Biochemist: The target is a polyhydroxyalkanoic acid system family protein from Candidatus Accumulibacter: MSDIIIRRQHGKSLAEARASAEHMASELNEEFDLSYHWDGDVMRFKRPGVAGDLSVDDQQVALNIRLGFLLFALKPTIEREIHRFFDENFPS

The starting antibody Fv, with VH and VL each numbered sequentially, is: VH: EVQLQQSGPELVKPGASVKISCKASGYTLKFDTMNWVKQSHGKNLEWIGLIYLSNGETRYNQKFKGKATLTVDKSSRTAYMELLSLTSEDSAVYYCARLNVLNIDNDVWGAGTTVTVSS VL: DIQMTQTTSSLSASLGDRVTISCRASQDVFLMLHWYQQKPDGTVNLLIFYISKLRSGVPSRFSGSGSGTDYSLTISNLEQEDIATYFCQQAFDEPATFGGGTKLEIK

Predicted structure:
Amino acid sequence: MSDIIIRRQHGKSLAEARASAEHMASELNEEFDLSYHWDGDVMRFKRPGVAGDLSVDDQQVALNIRLGFLLFALKPTIEREIHRFFDENFPS
Amino acid sequence: EVQLQQSGPELVKPGASVKISCKASGYTLKFDTMNWVKQSHGKNLEWIGLIYLSNGETRYNQKFKGKATLTVDKSSRTAYMELLSLTSEDSAVYYCARLNVLNIDNDVWGAGTTVTVSS
Amino acid sequence: DIQMTQTTSSLSASLGDRVTISCRASQDVFLMLHWYQQKPDGTVNLLIFYISKLRSGVPSRFSGSGSGTDYSLTISNLEQEDIATYFCQQAFDEPATFGGGTKLEIK
Repeated sequence: MSDIIIRRQHGKSLAEARASAEHMASELNEEFDLSYHWDGDVMRFKRPGVAGDLSVDDQQVALNIRLGFLLFALKPTIEREIHRFFDENFPS
Repeated sequence: EVQLQQSGPELVKPGASVKISCKASGYTLKFDTMNWVKQSHGKNLEWIGLIYLSNGETRYNQKFKGKATLTVDKSSRTAYMELLSLTSEDSAVYYCARLNVLNIDNDVWGAGTTVTVSS
Repeated sequence: DIQMTQTTSSLSASLGDRVTISCRASQDVFLMLHWYQQKPDGTVNLLIFYISKLRSGVPSRFSGSGSGTDYSLTISNLEQEDIATYFCQQAFDEPATFGGGTKLEIK
């Protein structure tokens, strides 16, 4: 079950979309200490109390984040920041 | 330094309800939660649920929905757990535990409240 | 529910020994793995959080480690005050769950 789900069409080549995903992941790591690695076309990331993945194909980028239940009160703040990074890296 | 004062032992009959309290000494922070934990036969620990002390929002272990109700009185810094329709399976020691979700290092447990359901 | 398994329910050791208590999670708990000590009088204290972070005030002879779904609490230089039952807990997925506990006794 995911607590934050963002799905967006990107309008980029796959290579450009993966580069944008890596840039966004770097920003998330700097702000939230969220380490990541690629598992094929899916990026996996985690920190204490957070797990997520980001998938990229020719047309879409999709982010799924699961928050530990103790982080429930912080969900609105986390979701706003993730949307901001998404908008910066995958403008609609 | 927060300390938790739990109400005293309860001896109750099957079918009754009991309400036990947990008072925090000192002020509480925005993301403080009061957790409740059941210990059966001095061994098994089960998480019952939590309540956010600032706003009264709750989360429950599905196993205890309908059995336990968590509330808080912010002015007295006291959390309550009510147990309904008691049976012998509810005989246990019940702990309250304060946890700040931003600072787990501050975890504090009360001394426990023994509930005995006698037939 | 995430099941937490402590297969050893009791341990006997001598003062000064190194003991290791094991805990296994049924799935990844995303670093939300904690260790609690329950003294014989019922007093419960957090020892270690996030697998390996020592709680402030806990003696350095306590340490935690883990890989995958397997976790360990190690007590070096066992002291009389370490007689207790030790529980692992995951706090990632609702409901939070505890291992069955490992009771440590001194020979």

Structural biologist: Every structure and every effect on binding discussed here comes from computation, not experiment.

Biochemist: Is VH phenylalanine 31 to asparagine likely to harm binding?

Structural biologist: No, it is predicted to help, and this version becomes the parent for the next round. In CDR-H1, Phe31 rests against target Ala73 and Leu74, whereas the smaller, polar asparagine only grazes Leu74. Elsewhere, VL Leu31 picks up target Lys46. The ring seems dispensable, though these contacts don't clearly explain the gain.

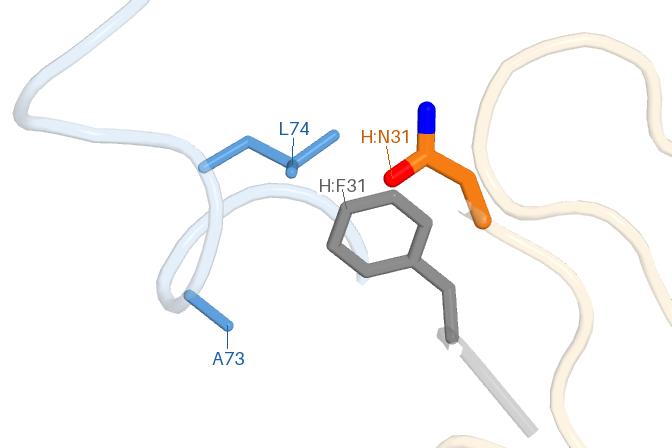
VH phenylalanine 31 to asparagine, with the old side chain gray, the new one orange, and target Ala73 and Leu74 blue. These views use one predicted model apiece and draw its polar contacts as dashes; some don't hold up in repeat predictions, and the text doesn't count them.

Biochemist: Does VL phenylalanine 92 to tyrosine make a better binder than the parent?

Structural biologist: No, a poorer one is predicted. This CDR-L3 phenylalanine lies against target Gly49, Leu67 and Gly68, with a backbone hydrogen bond to Phe69. Tyrosine keeps most of that but trades Leu67 for Arg66, while VH Glu57 gains target Phe72. Accommodating the hydroxyl may draw the ring away from Leu67.

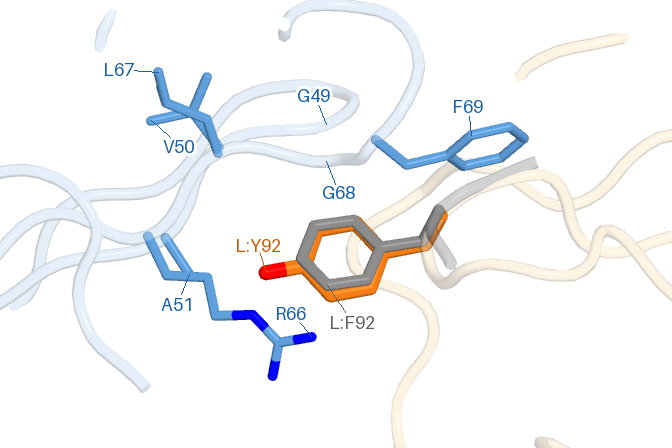
VL phenylalanine 92 to tyrosine, near target Gly49 and Arg66 through Phe69.

Biochemist: What's the likely effect of VL phenylalanine 92 to arginine?

Structural biologist: A large predicted loss in binding. No reliable bound arrangement emerges, so I can only infer that a flexible, charged chain replaces the ring poorly, especially near target Arg66.

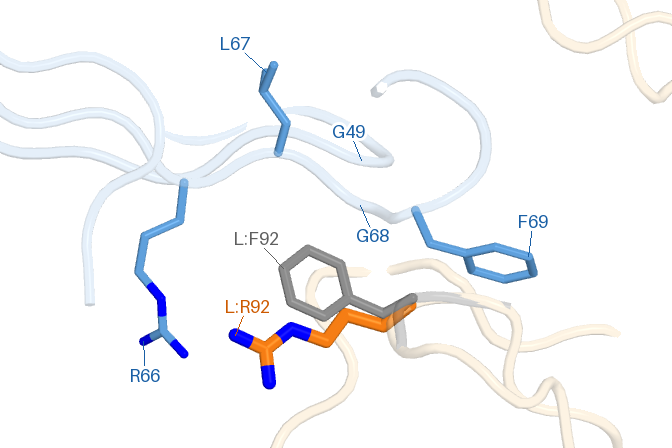
VL phenylalanine 92 to arginine, with target Gly49 and Arg66 through Phe69.

Biochemist: Is VL alanine 96 to phenylalanine tolerated without loss of affinity?

Structural biologist: No, predicted affinity falls sharply. Ala96 in CDR-L3 sits against target Phe69, and the variant cannot be placed with confidence. There may be room for a methyl group but not another ring.

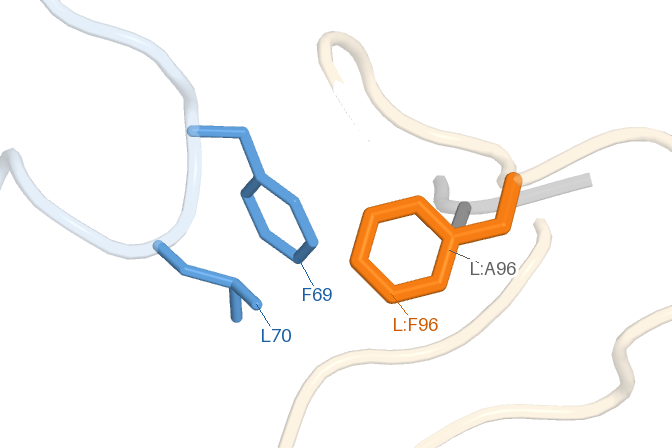
VL alanine 96 to phenylalanine, beside target Phe69 and Leu70.

Biochemist: Is VL leucine 31 to arginine, together with VL phenylalanine 92 to leucine, likely to be harmful?

Structural biologist: Yes, the predicted harm is severe, and the binding geometry becomes uncertain. Leu31 in CDR-L1 contacts target Lys46, Arg47 and Pro48, so arginine could meet repulsion there, while leucine at 92 gives up the aromatic surface. I can't assign the loss to either substitution alone.

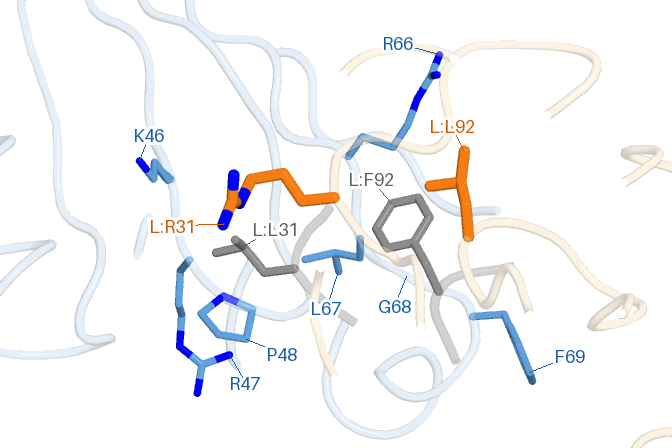
VL leucine 31 to arginine and phenylalanine 92 to leucine, with target Lys46 through Pro48 and Arg66 through Phe69.

Biochemist: Does VH leucine 50 to tyrosine improve on the parent?

Structural biologist: No, they're predicted to be on par, so leucine stays. Leu50 in CDR-H2 only brushes target Phe69 and Leu70, and tyrosine packs against both. VH Arg59 also gains target Phe72, but VL Leu31 loses target Lys46, so the changes may offset one another.

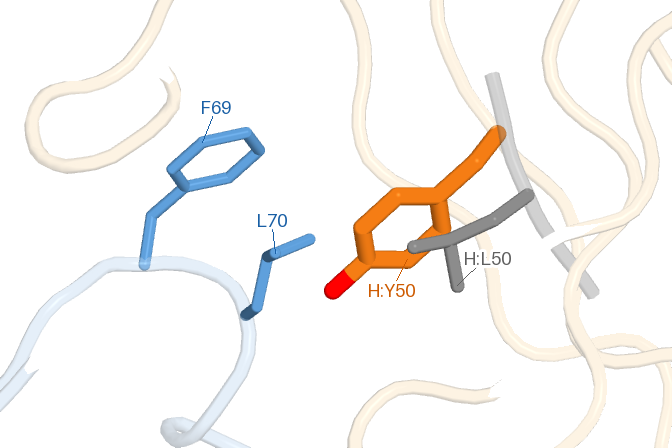
VH leucine 50 to tyrosine, beside target Phe69 and Leu70.

Biochemist: What should I expect from VL leucine 31 to isoleucine?

Structural biologist: No real change in predicted binding, and the parent stands. Isoleucine holds on to target Lys46 and Pro48 but drops Arg47, suggesting that this particular contact contributes little.

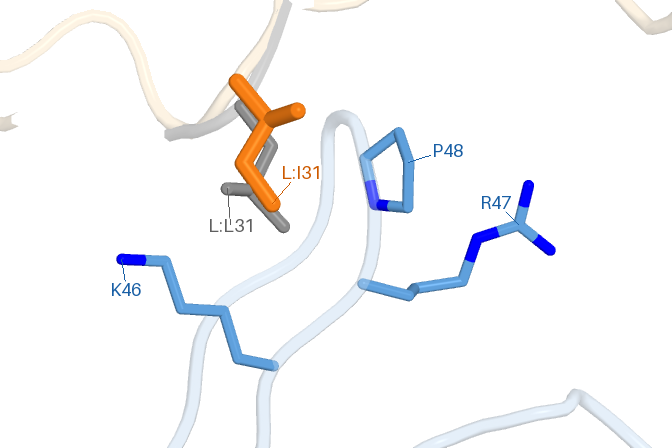
VL leucine 31 to isoleucine, with target Lys46, Arg47 and Pro48.

Biochemist: Does affinity hold up with VL tyrosine 50 to lysine?

Structural biologist: No, computed affinity drops. Both side chains touch target Pro48 from CDR-L2, but lysine brings a positive charge close to target Arg47. Repulsion is a plausible cause.

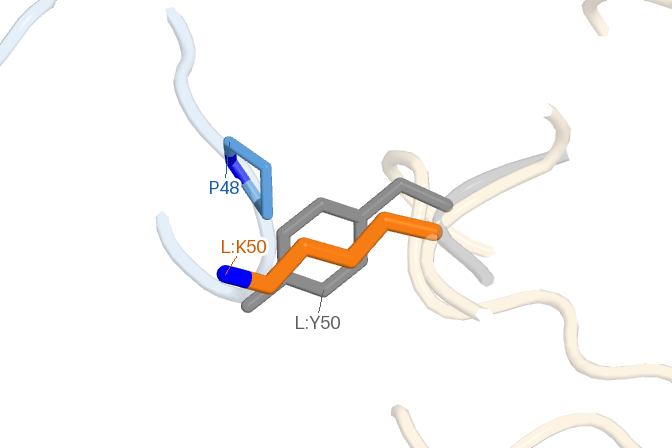
VL tyrosine 50 to lysine, beside target Pro48.

Biochemist: Is VL phenylalanine 30 to leucine likely to hurt?

Structural biologist: No, it is predicted to be neutral and isn't carried forward. Either CDR-L1 residue contacts target Ala51 and forms a backbone hydrogen bond with Gly49. Neither interaction appears to need a ring.

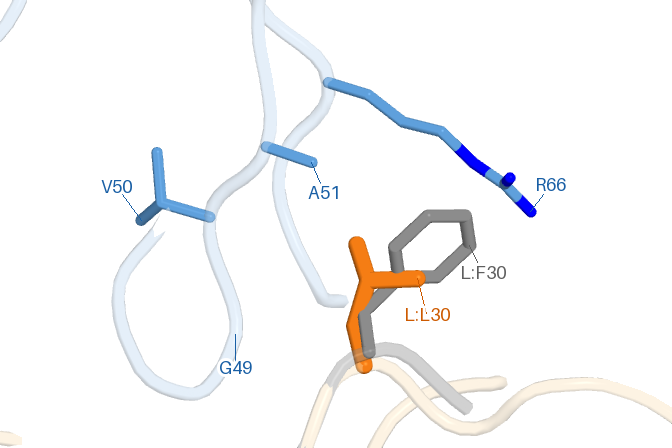
VL phenylalanine 30 to leucine, near target Gly49, Val50 and Ala51.

Biochemist: Is the VH valine 101 to phenylalanine version a better binder?

Structural biologist: No, it is modelled as a poorer one. Val101 in CDR-H3 touches target Leu70, and phenylalanine reaches Leu71 and Leu74 as well. The added hydrophobic contacts don't explain the loss, though fitting the ring may introduce strain.

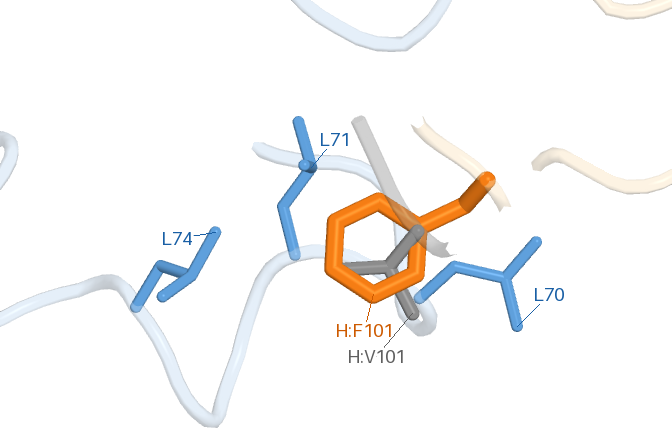
VH valine 101 to phenylalanine, with target Leu70, Leu71 and Leu74.

Biochemist: What's the likely effect of VL phenylalanine 92 to tryptophan?

Structural biologist: A predicted gain in binding, making this the new parent. Tryptophan preserves the packing against target Gly49, Leu67 and Gly68 and the backbone bond to Phe69, and adds Arg66. Glycines expose the backbone to a flat ring, and the broader indole seems able to span Arg66 and Leu67, where tyrosine exchanges one for the other.

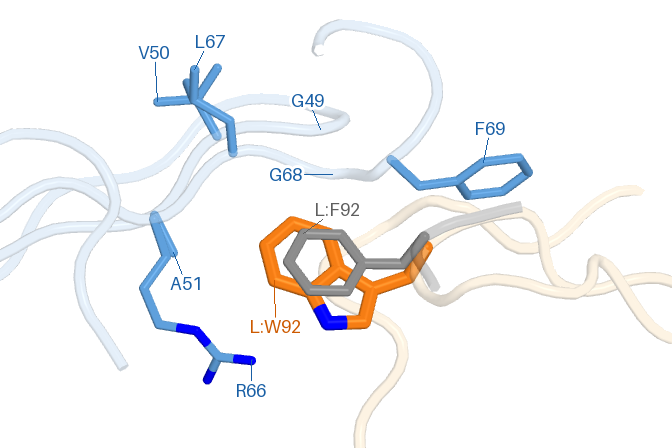
VL phenylalanine 92 to tryptophan, near target Gly49 and Arg66 through Phe69.

Biochemist: Are VH valine 101 to lysine and VL aspartate 93 to tryptophan tolerated together?

Structural biologist: No, expected affinity drops steeply, with no trustworthy model of the complex. Lysine puts a charge where valine meets target Leu70, and tryptophan adds bulk in CDR-L3 where aspartate just skims target Phe69. Either or both could be responsible.

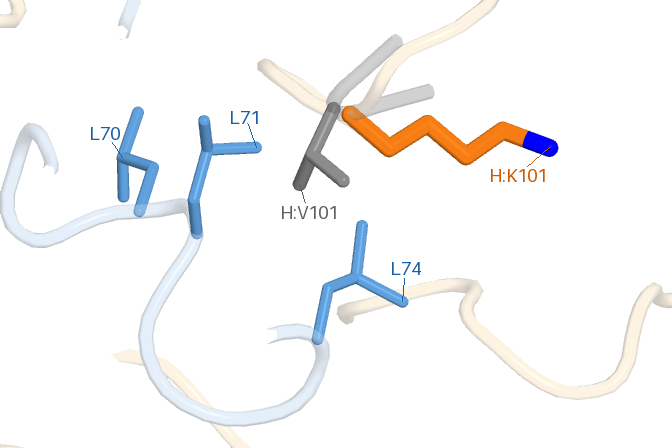
VH valine 101 to lysine, with target Leu70, Leu71 and Leu74.

Biochemist: Would VL phenylalanine 30 to valine plus VL tyrosine 50 to aspartate harm binding?

Structural biologist: No, the pair is predicted to help, and both enter the parent. In the outgoing parent, Phe30 contacts only target Ala51. Valine touches Lys46, Gly49, Val50 and Ala51 and restores the backbone bond to Gly49, while VL Asp28 gains a salt bridge to target Lys46. Asp50 keeps the contact with target Pro48. The smaller valine may let CDR-L1 settle closer, and aspartate may suit the basic surroundings, but this round doesn't separate their effects.

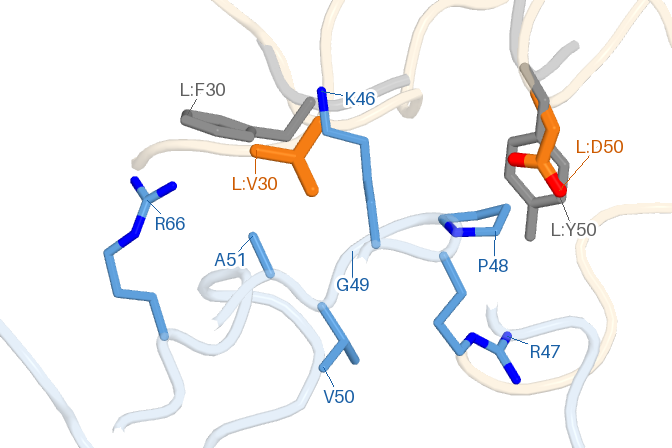
VL phenylalanine 30 to valine and tyrosine 50 to aspartate, along target Lys46 through Ala51.

Biochemist: Does VH leucine 102 to alanine bind better than this parent?

Structural biologist: No, the predictions put them level, so leucine remains. Alanine loses this CDR-H3 position's contact with target Leu74, but neighbouring VH Val101 takes it up, which may compensate.

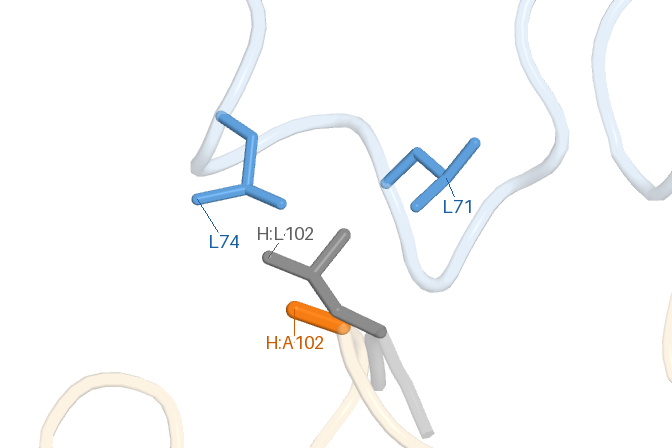
VH leucine 102 to alanine, near target Leu71 and Leu74.

Biochemist: What is VL aspartate 28 to glutamate likely to do?

Structural biologist: Predicted binding hardly changes, and aspartate stays. The longer CDR-L1 side chain forms its salt bridge with target Arg66 instead of Lys46, apparently an even exchange.

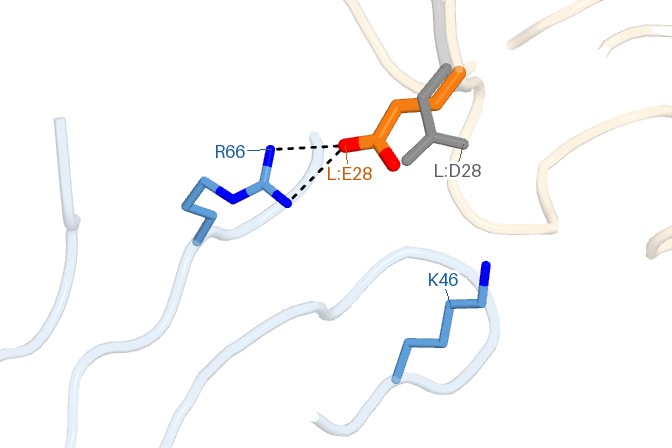
VL aspartate 28 to glutamate, with target Lys46 and Arg66.

Biochemist: Are VH asparagine 31 to glycine and VH leucine 102 to isoleucine tolerated together?

Structural biologist: Yes, with predicted affinity essentially unchanged, so the parent is kept. Glycine gives up the contact that Asn31 makes with target Leu74 in this parent, while isoleucine, like leucine, still meets Leu74. That suggests the asparagine contact isn't essential, although the substitutions aren't assessed separately.

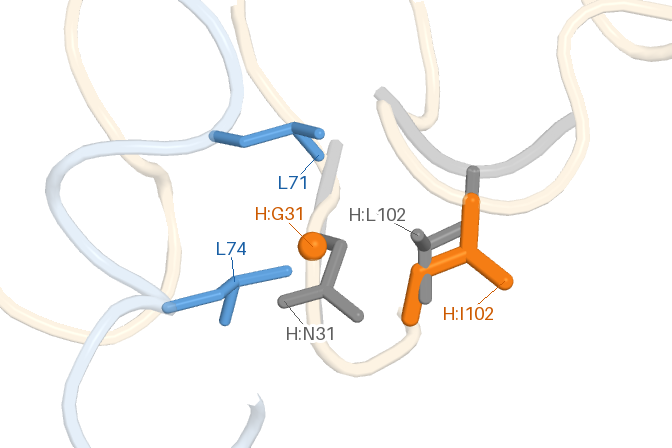
VH asparagine 31 to glycine and leucine 102 to isoleucine, near target Leu71 and Leu74.

Biochemist: Which design comes out best overall?

Structural biologist: The one combining VH phenylalanine 31 to asparagine with VL phenylalanine 30 to valine, tyrosine 50 to aspartate and phenylalanine 92 to tryptophan. It is predicted to bind far better than the starting Fv, with moderate confidence in the modelled interface.

Its sequence is: VH: EVQLQQSGPELVKPGASVKISCKASGYTLKNDTMNWVKQSHGKNLEWIGLIYLSNGETRYNQKFKGKATLTVDKSSRTAYMELLSLTSEDSAVYYCARLNVLNIDNDVWGAGTTVTVSS VL: DIQMTQTTSSLSASLGDRVTISCRASQDVVLMLHWYQQKPDGTVNLLIFDISKLRSGVPSRFSGSGSGTDYSLTISNLEQEDIATYFCQQAWDEPATFGGGTKLEIK

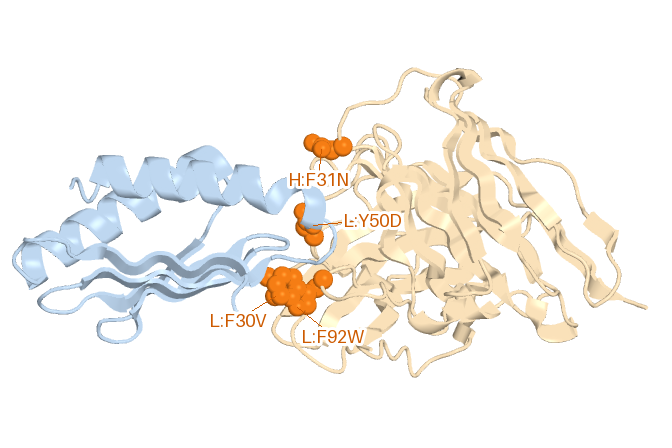
The whole final complex, with the target pale blue, the binder pale orange, and side chains that differ from the start as orange spheres.

Biochemist: So what does this target want from a binder?

Structural biologist: The predictions favor gripping two target segments, Lys46 through Ala51 and Arg66 through Leu74. VL 92 bridges them and does best with tryptophan, while tyrosine and especially arginine do worse than phenylalanine. Backbone hydrogen bonds join VL 30 to target Gly49 and VL 92 to target Phe69.

Along the first, basic segment, they favor VL Val30 and Asp50 as a pair, an aliphatic residue at VL 31, and either acidic residue at VL 28. Added positive charge near target Arg47 is best avoided.

Along the second, largely hydrophobic segment, VH Trp47 and VL Glu94 and Ala96 surround target Phe69, and VH Tyr52 hydrogen-bonds to the backbone of target Leu70. VH 31 does better with asparagine than phenylalanine, and VH 50 and 102 allow some variation. At VL 96 and VH 101, the predictions favor keeping the compact alanine and valine and avoiding the bulk of phenylalanine.